# Side-chain substitutions in a nanobody against a putative pre-16S rRNA nuclease

A surface that mixes hydrocarbon with polar groups poses a chemical problem: a binder gains by burying the nonpolar parts, but must replace the water it strips from the rest. The site studied here, on a putative pre-16S rRNA nuclease from a Dehalococcoidia bacterium, combined aliphatic side chains, hydroxyls, backbone and charge across helix, strand and loop. The binder was a 113-residue nanobody. All structures and outcomes were computed, so the verdicts reflect predicted interfaces and not measured affinities.

Target sequence (possibly one domain of the protein): MNPGSILALDVGNVRVGVAASDPTQTISTPLRSLTRKNSISEIREICSDKDIVLILVGMPYLPSGKSGTQAQITEEFINELRLSTEIPIRTVDERMTTIDAKIRLKEAGHKNTSRTSNKGIIDSAAAAVLLDGYISSL

Starting nanobody: QVQLQESGGGLVQPGGSLRLSCAASGTGSSLLFMGWYRQAPGKERELVASIIGEDIKFYAESVEGRFTISRDNVKNTLYLQMNSLKPEDTAMYYCRDYLSGSWGQGTQVTVSS

A model of the two together, with the target as the first chain:
Amino acid sequence: MNPGSILALDVGNVRVGVAASDPTQTISTPLRSLTRKNSISEIREICSDKDIVLILVGMPYLPSGKSGTQAQITEEFINELRLSTEIPIRTVDERMTTIDAKIRLKEAGHKNTSRTSNKGIIDSAAAAVLLDGYISSL
Amino acid sequence: QVQLQESGGGLVQPGGSLRLSCAASGTGSSLLFMGWYRQAPGKERELVASIIGEDIKFYAESVEGRFTISRDNVKNTLYLQMNSLKPEDTAMYYCRDYLSGSWGQGTQVTVSS
């Protein structure tokens, strides 16, 4: 495992949630949400600024394991991202650990009047869950 | 801004138990996405456990089966029940609110024979 920070992406139709680890790959930090249209260029900037060595992308497969619409959208995003960076990209299957967490975070964001009602914060928290799962499996 | 205060640390024999508490205060705290980290002398801070809501829990492999994370929304408090403690669990334990980025000051856990 190379020392360096890991970037995690929660790819949606309209927004991309972003989280990053510290360089020792121990602490996950929710960063922000990006507009899908502009996300590739912003991701490149984040990767340069934070010395990212690995990009994780959550894959929202259907419960059956097949690629539904959301997974196809994510695959297209990954293909675009690969054309824009030399940083390795790995996918993480969301079915096992992260999909219920994302749903609960989104529901709590609708009910909460605090910082957690900020859609950008909730998106970045979903990415941090993905990253925590990866780090915990090391 | 969310403010976090840990308590419940102390000195315990191997095989013993401790329960850590993290009281949250401040505007906007929901305890929606919380975690416990620890830092032993000379090491980096590491994730011990995290919780989303009441029942979506993640544990570091080194503590799974021995530690339990939980929360009490009425008291606005996060807990870490630590059973079957080992000398390698000796560390400063920190509470974290992921959404605000806030950390507590830490509480010391020392496991020695």

Residues were numbered sequentially along each chain, without an antibody numbering scheme. Each round made substitutions in the parent, the best nanobody up to that point, and was judged against it.

## Round 1: Tyr59Arg and Leu99Thr

Tyr59Arg in CDR2 and Leu99Thr in CDR3 were together strongly disfavored by the calculation. In the parent, Tyr59 only grazed the target's Ser136, while Leu99 packed against the target's Ile121. The variant had no reliable pose. A shorter, more polar threonine may have covered the isoleucine poorly, but the new arginine could also have been responsible.

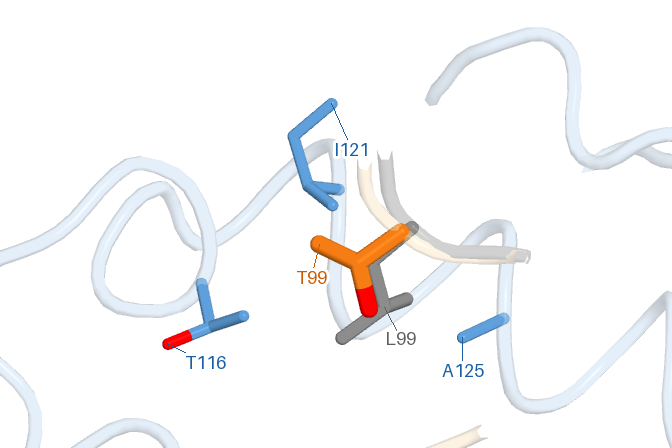
Leu99Thr near the target's Thr116, Ile121 and Ala125, with the variant laid onto the parent's pose (old side chain gray, new one orange, target residues blue). In every panel, a dashed line is a polar contact in that particular model; only those that persist from model to model count as bonds in the text.

## Round 2: Leu32Trp and Ser100Glu

The calculation favored Leu32Trp in CDR1 combined with Ser100Glu in CDR3, and this variant became the parent. Leu32 had rested on the target's Leu105 and Ala108. Trp32 kept Leu105 and reached Ile121, Ile122 and Ala125, a nonpolar helical patch suited to a broad indole ring. Position 100 made no steady contact before or after, so tryptophan was the likelier cause, although it was not tested alone.

Other contacts moved too. The binder's Phe33 exchanged the target's Val129 for Pro30, and in the framework Glu44 moved from Thr24 to Thr26, Leu47 met Asp132, and Arg45 lost its backbone hydrogen bond to Thr26.

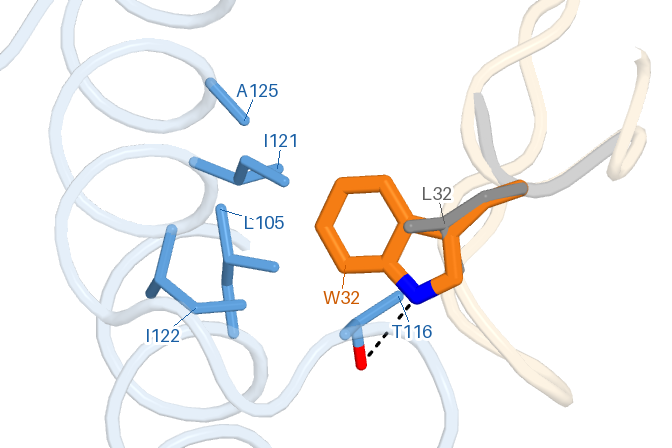
Leu32Trp among the target's Leu105, Ile121, Ile122 and Ala125, with the earlier binder laid onto the new pose.

## Round 3: Phe58Tyr

Phe58Tyr, which added a hydroxyl to a CDR2 ring, was disfavored. Phe58 had no steady contact in this parent, whereas Tyr58 lay against the target's Gly109 in a different binding pose. The new contact thus belonged to a less favorable arrangement overall, and the contacts did not explain why the binder moved.

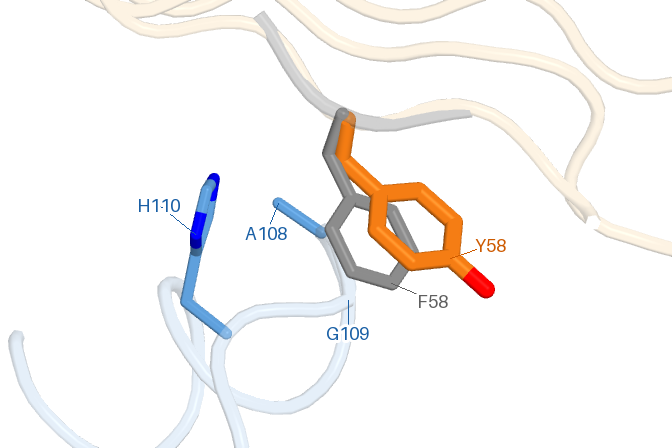
Phe58Tyr beside the target's Ala108, Gly109 and His110, with the earlier binder laid onto the new pose.

## Round 4: Phe33Ser

Phe33Ser in CDR1 was heavily disfavored by the calculation. The parent's phenyl ring packed on the target's Pro30, Ala125 and Ala128, spanning strand and helix. With serine, no pose could be assigned with confidence. A small polar side chain probably left this hydrophobic surface uncovered.

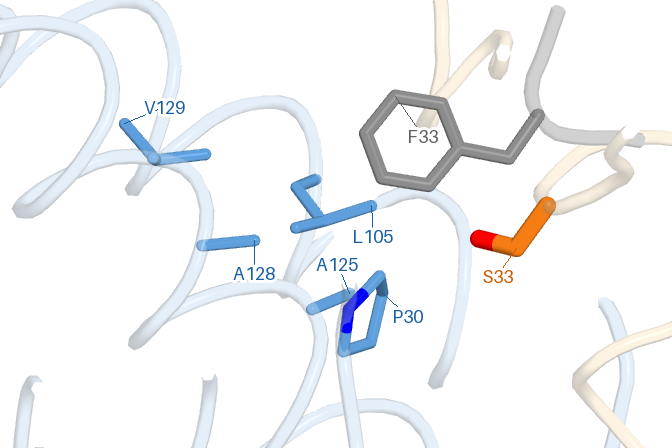
Phe33Ser with the target's Pro30, Ala125, Ala128 and Val129.

## Round 5: Phe33Trp

The calculation also strongly disfavored Phe33Trp. The ring's packing on the target's Pro30, Ala125 and Ala128 gave way to an uncertain placement of the whole binder. Since both a smaller and a larger residue had fared badly, the space seemed to require a particular shape, with indole probably too bulky.

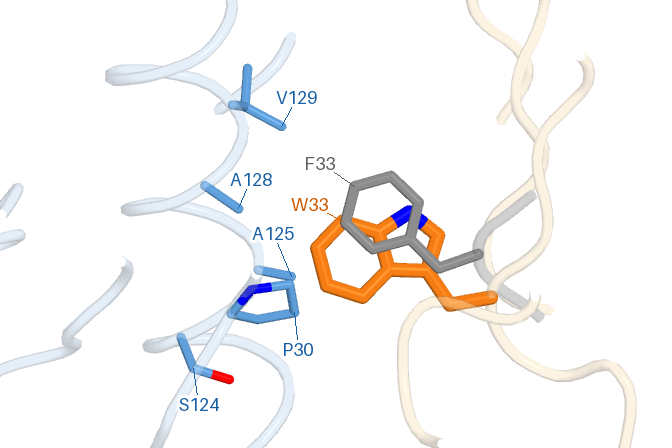
Phe33Trp with the target's Pro30, Ser124, Ala125 and Ala128.

## Round 6: Tyr98Arg

Tyr98Arg in CDR3 was strongly favored by the calculation and was carried forward. Tyr98 had packed on the target's Pro30 and hydrogen-bonded to Asp132. Arg98 gave up that packing but formed a salt bridge with Asp132 and a hydrogen bond to the backbone of the target's Ser28. Its long chain and positive guanidinium group, which offers several hydrogen-bond donors, plausibly let one residue satisfy both helix and strand.

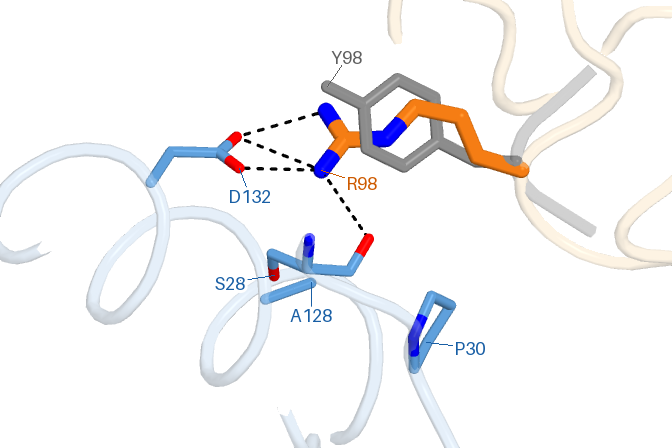
Tyr98Arg with the target's Ser28, Pro30, Ala128 and Asp132.

## Round 7: Phe58His and Arg96Ile

Paired, Phe58His in CDR2 and Arg96Ile in CDR3 were disfavored. In the new parent, Phe58 packed on the target's Val129, and Arg96 hydrogen-bonded to the target's Thr29 and Ser28 backbone. Neither replacement held a steady contact. Histidine is a more polar partner for valine, and an isoleucine side chain cannot donate hydrogen bonds, so either loss could have mattered.

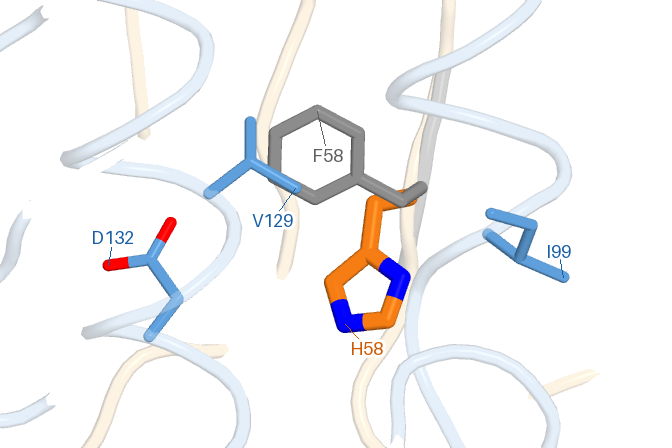
Phe58His near the target's Ile99, Val129 and Asp132.

## Round 8: Arg98Ser

Arg98Ser was disfavored by a wide margin. Where arginine had linked the target's Ser28 backbone and Asp132, serine left the binder without a dependable pose. Its hydroxyl can donate a hydrogen bond, but it is uncharged and was probably too close to the binder's own backbone to reach these partners.

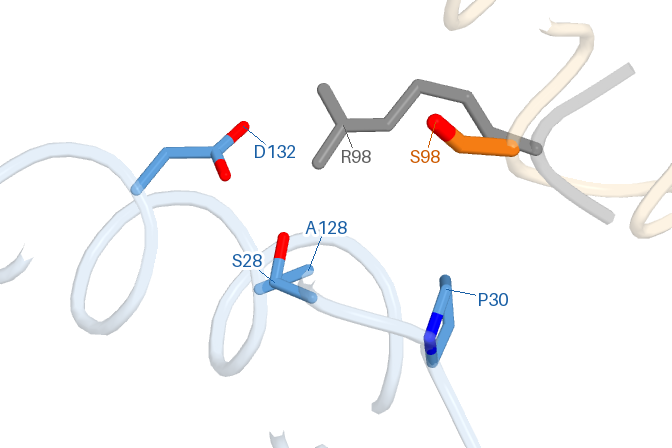
Arg98Ser with the target's Ser28, Pro30, Ala128 and Asp132.

## Round 9: Asp55Ser

The calculation was essentially indifferent to Asp55Ser in CDR2, and the parent was retained. Asp55 had formed a salt bridge with the target's Arg104 in the starting design, but had no steady contact by this stage. Nor did serine, which suggested that the charge here no longer contributed much.

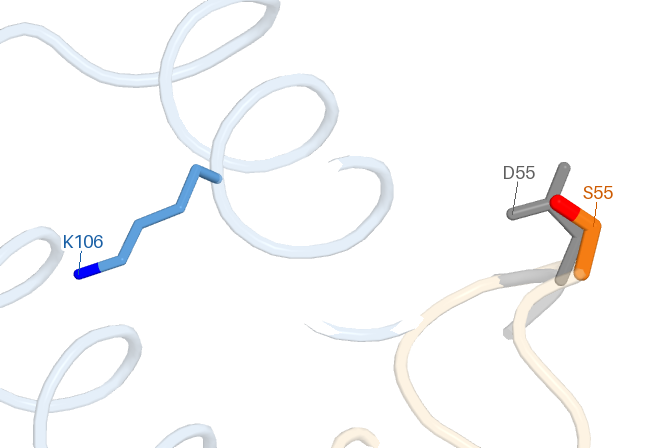
Asp55Ser near the target's Lys106.

## Round 10: Ile56Val and Arg98Pro

Ile56Val in CDR2 with Arg98Pro was strongly disfavored by the calculation. Ile56 had no steady contact to lose, whereas Arg98 had bonded to the target's Ser28 and Asp132. The variant's pose was unresolved. Proline, which lacks donors and restricts the backbone, was the likelier cause, though the pairing prevented a firm assignment.

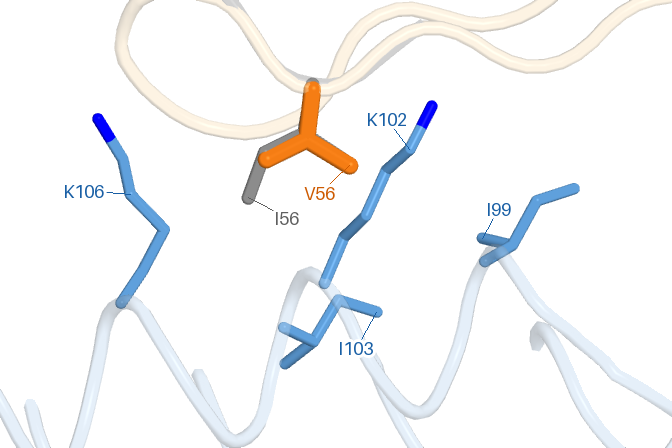
Ile56Val near the target's Ile99, Lys102, Ile103 and Lys106, with the variant laid onto the parent's pose.

## Round 11: Phe33Gln and Arg98His

The calculation heavily disfavored Phe33Gln together with Arg98His. No trustworthy pose replaced the parent's packing on the target's Pro30, Ala125 and Ala128 or its bonds to Ser28 and Asp132. Glutamine brought a polar amide to a nonpolar site, and histidine is shorter than arginine and mostly neutral. Their effects could not be separated.

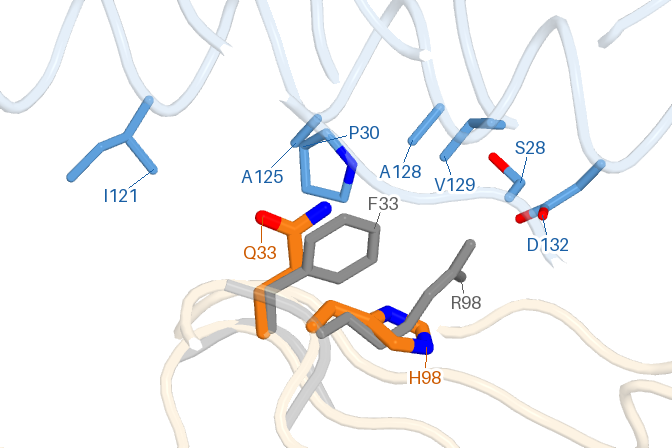
Phe33Gln and Arg98His with the target's Ser28, Pro30, Ala125, Ala128 and Asp132, the variant laid onto the parent's pose.

## Round 12: Asp55Glu and Arg98Gly

Asp55Glu plus Arg98Gly was sharply disfavored. The first lengthened an acid that had no steady partner, and the second removed the side chain that engaged the target's Ser28 and Asp132. The binder could not be placed reliably. Given the earlier tolerance of serine at 55, glycine was the more probable cause.

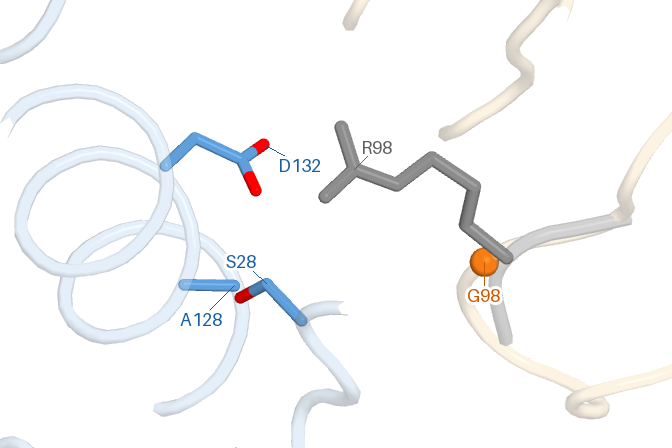
Arg98Gly with the target's Ser28, Ala128 and Asp132.

## Round 13: Arg98Phe

On its own, Arg98Phe was strongly disfavored by the calculation. The bonds to the target's Ser28 and Asp132 disappeared, and in a different pose Phe98 merely brushed the target's Ala108, Asn112 and Ile121. Tyrosine had supported a hydrogen bond to Asp132 in earlier parents, so the likely shortcoming was the ring's lack of a donor.

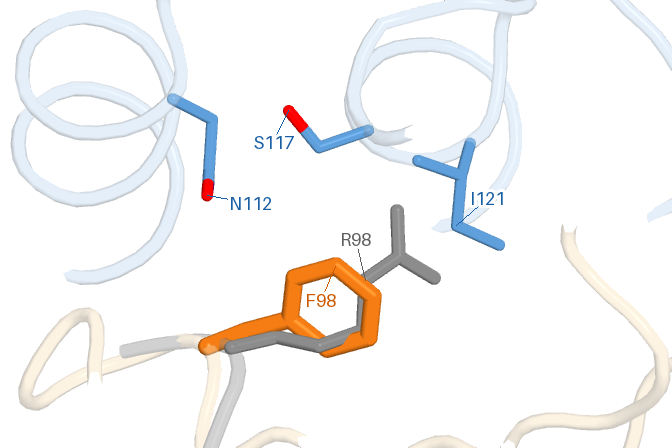
Arg98Phe near the target's Asn112, Ser117 and Ile121, with the earlier binder laid onto the new pose.

## Round 14: Trp32Asp and Ile56Tyr

The combination of Trp32Asp and Ile56Tyr was disfavored. Trp32 had covered the target's Ile121, Ile122 and Ala125, while Asp32 touched only Ala108. Tyr56 gained packing on the target's Thr97, Asp100 and Ala101, where isoleucine had none.

The pose shifted: the binder's Phe33 traded Pro30 and Ala128 for Leu105 and Val129, Glu44 met Thr24, and Arg98 lost its bond to Ser28. A carboxylate suits a hydrophobic patch poorly and may have outweighed any benefit from tyrosine, but neither substitution was isolated.

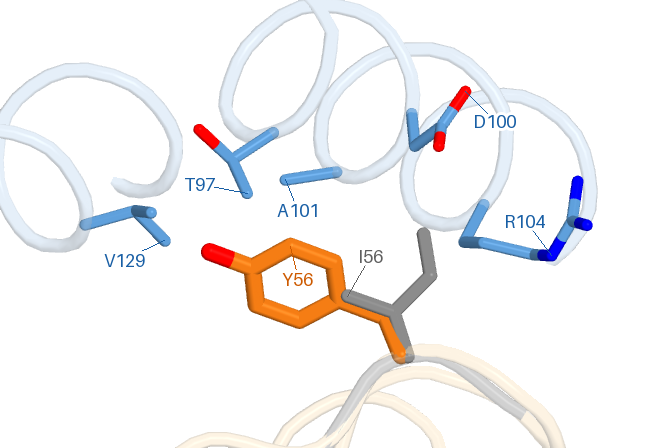
Ile56Tyr near the target's Thr97, Asp100, Ala101 and Arg104, with the earlier binder laid onto the new pose.

## Round 15: Phe33Met and Arg96Ser

Phe33Met with Arg96Ser was disfavored by the calculation. Met33 kept the target's Pro30 but lost Ala125 and Ala128. Ser96 made only glancing contact with the target's Ile27, in place of arginine's hydrogen bonds to Ser28 and Thr29.

As the pose shifted, the binder's Trp32 left Ile121, Glu44 left Thr26, and Leu47 moved from Asp132 to Ile135. Tyr37 packing and an Arg45 backbone hydrogen bond, both to the target's Thr26, apparently did not compensate. Losing either the flat ring or the long donor could have caused the decline.

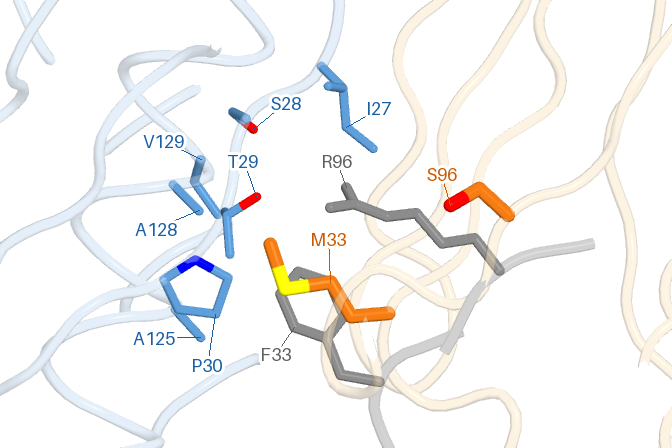
Phe33Met and Arg96Ser with the target's Ile27, Ser28, Thr29, Pro30, Ala125 and Ala128.

## Round 16: Arg98Gln

The calculation strongly disfavored Arg98Gln. The parent's links to the target's Ser28 and Asp132 were succeeded by no credible pose. Glutamine has a donor but is neutral and shorter than both arginine and tyrosine, suggesting that hydrogen-bonding ability was insufficient without reach.

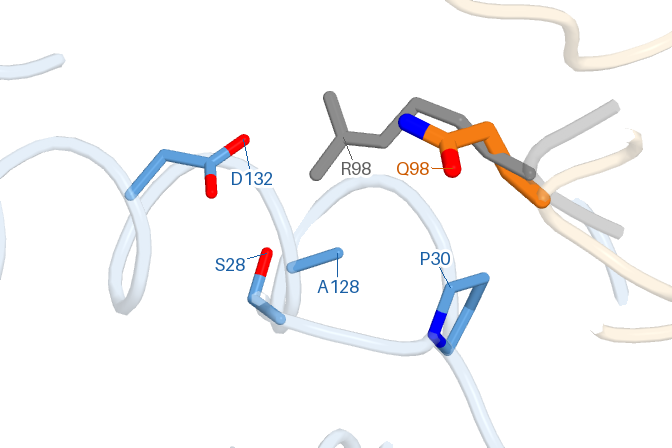
Arg98Gln with the target's Ser28, Pro30, Ala128 and Asp132.

## Round 17: Phe33Tyr

Phe33Tyr was disfavored by the calculation. Tyr33 preserved the packing on the target's Pro30, Ala125 and Ala128, and the binder's Arg98 gained a further hydrogen bond to Ser28, but Trp32 lost Ala125. The hydroxyl may have been costly to bury or nudged the neighboring tryptophan, although the contacts alone did not settle this.

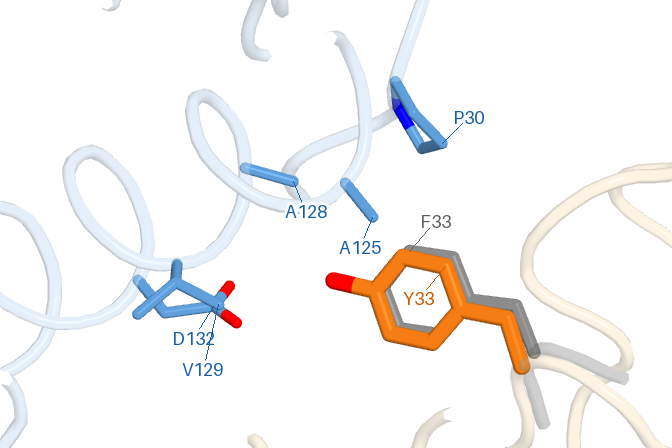
Phe33Tyr with the target's Pro30, Ala125, Ala128, Val129 and Asp132.

## The resulting design

The best design was the round 6 variant, carrying Leu32Trp, Tyr98Arg and Ser100Glu. It was strongly favored over the starting nanobody, and its interface was predicted with confidence.

Final nanobody: QVQLQESGGGLVQPGGSLRLSCAASGTGSSLWFMGWYRQAPGKERELVASIIGEDIKFYAESVEGRFTISRDNVKNTLYLQMNSLKPEDTAMYYCRDRLEGSWGQGTQVTVSS

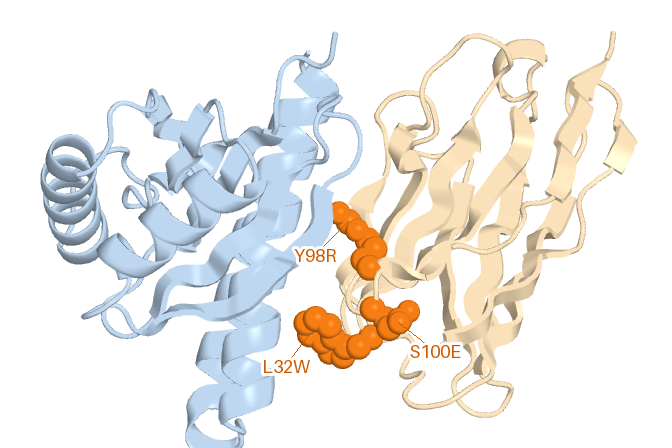
The whole final complex, with the target pale blue, the binder pale orange and side chains that differ from the start as orange spheres.

## What this target wants from a binder

The predictions favored a hydrophobic pair in CDR1 beside long, positive donors in CDR3. At binder position 32, a broad tryptophan covered the target's Ile121, Ile122 and Ala125. At 33, phenylalanine fitted Pro30, Ala125 and Ala128 better than serine, tryptophan or tyrosine. Arginine at 98, joining Asp132 to the Ser28 backbone, gave the clearest single gain. Arginine at 96 bonded to Ser28 and Thr29, though it was only replaced in paired substitutions.

Around this core, the binder's Leu99 packed on Ile121 and Phe58 on Val129. From the framework, Tyr37 and Trp103 met the target's Ile27, Glu44 met Thr26, and Leu47 met Asp132. Positions 55, 56 and 100 made no steady contact in the final model.

The calculations argued against changing ring size or polarity at 33, against short or donor-free side chains at 98 and, less directly, against an acid at 32 or the loss of arginine at 96. New peripheral contacts were not favored when they came with a displaced core.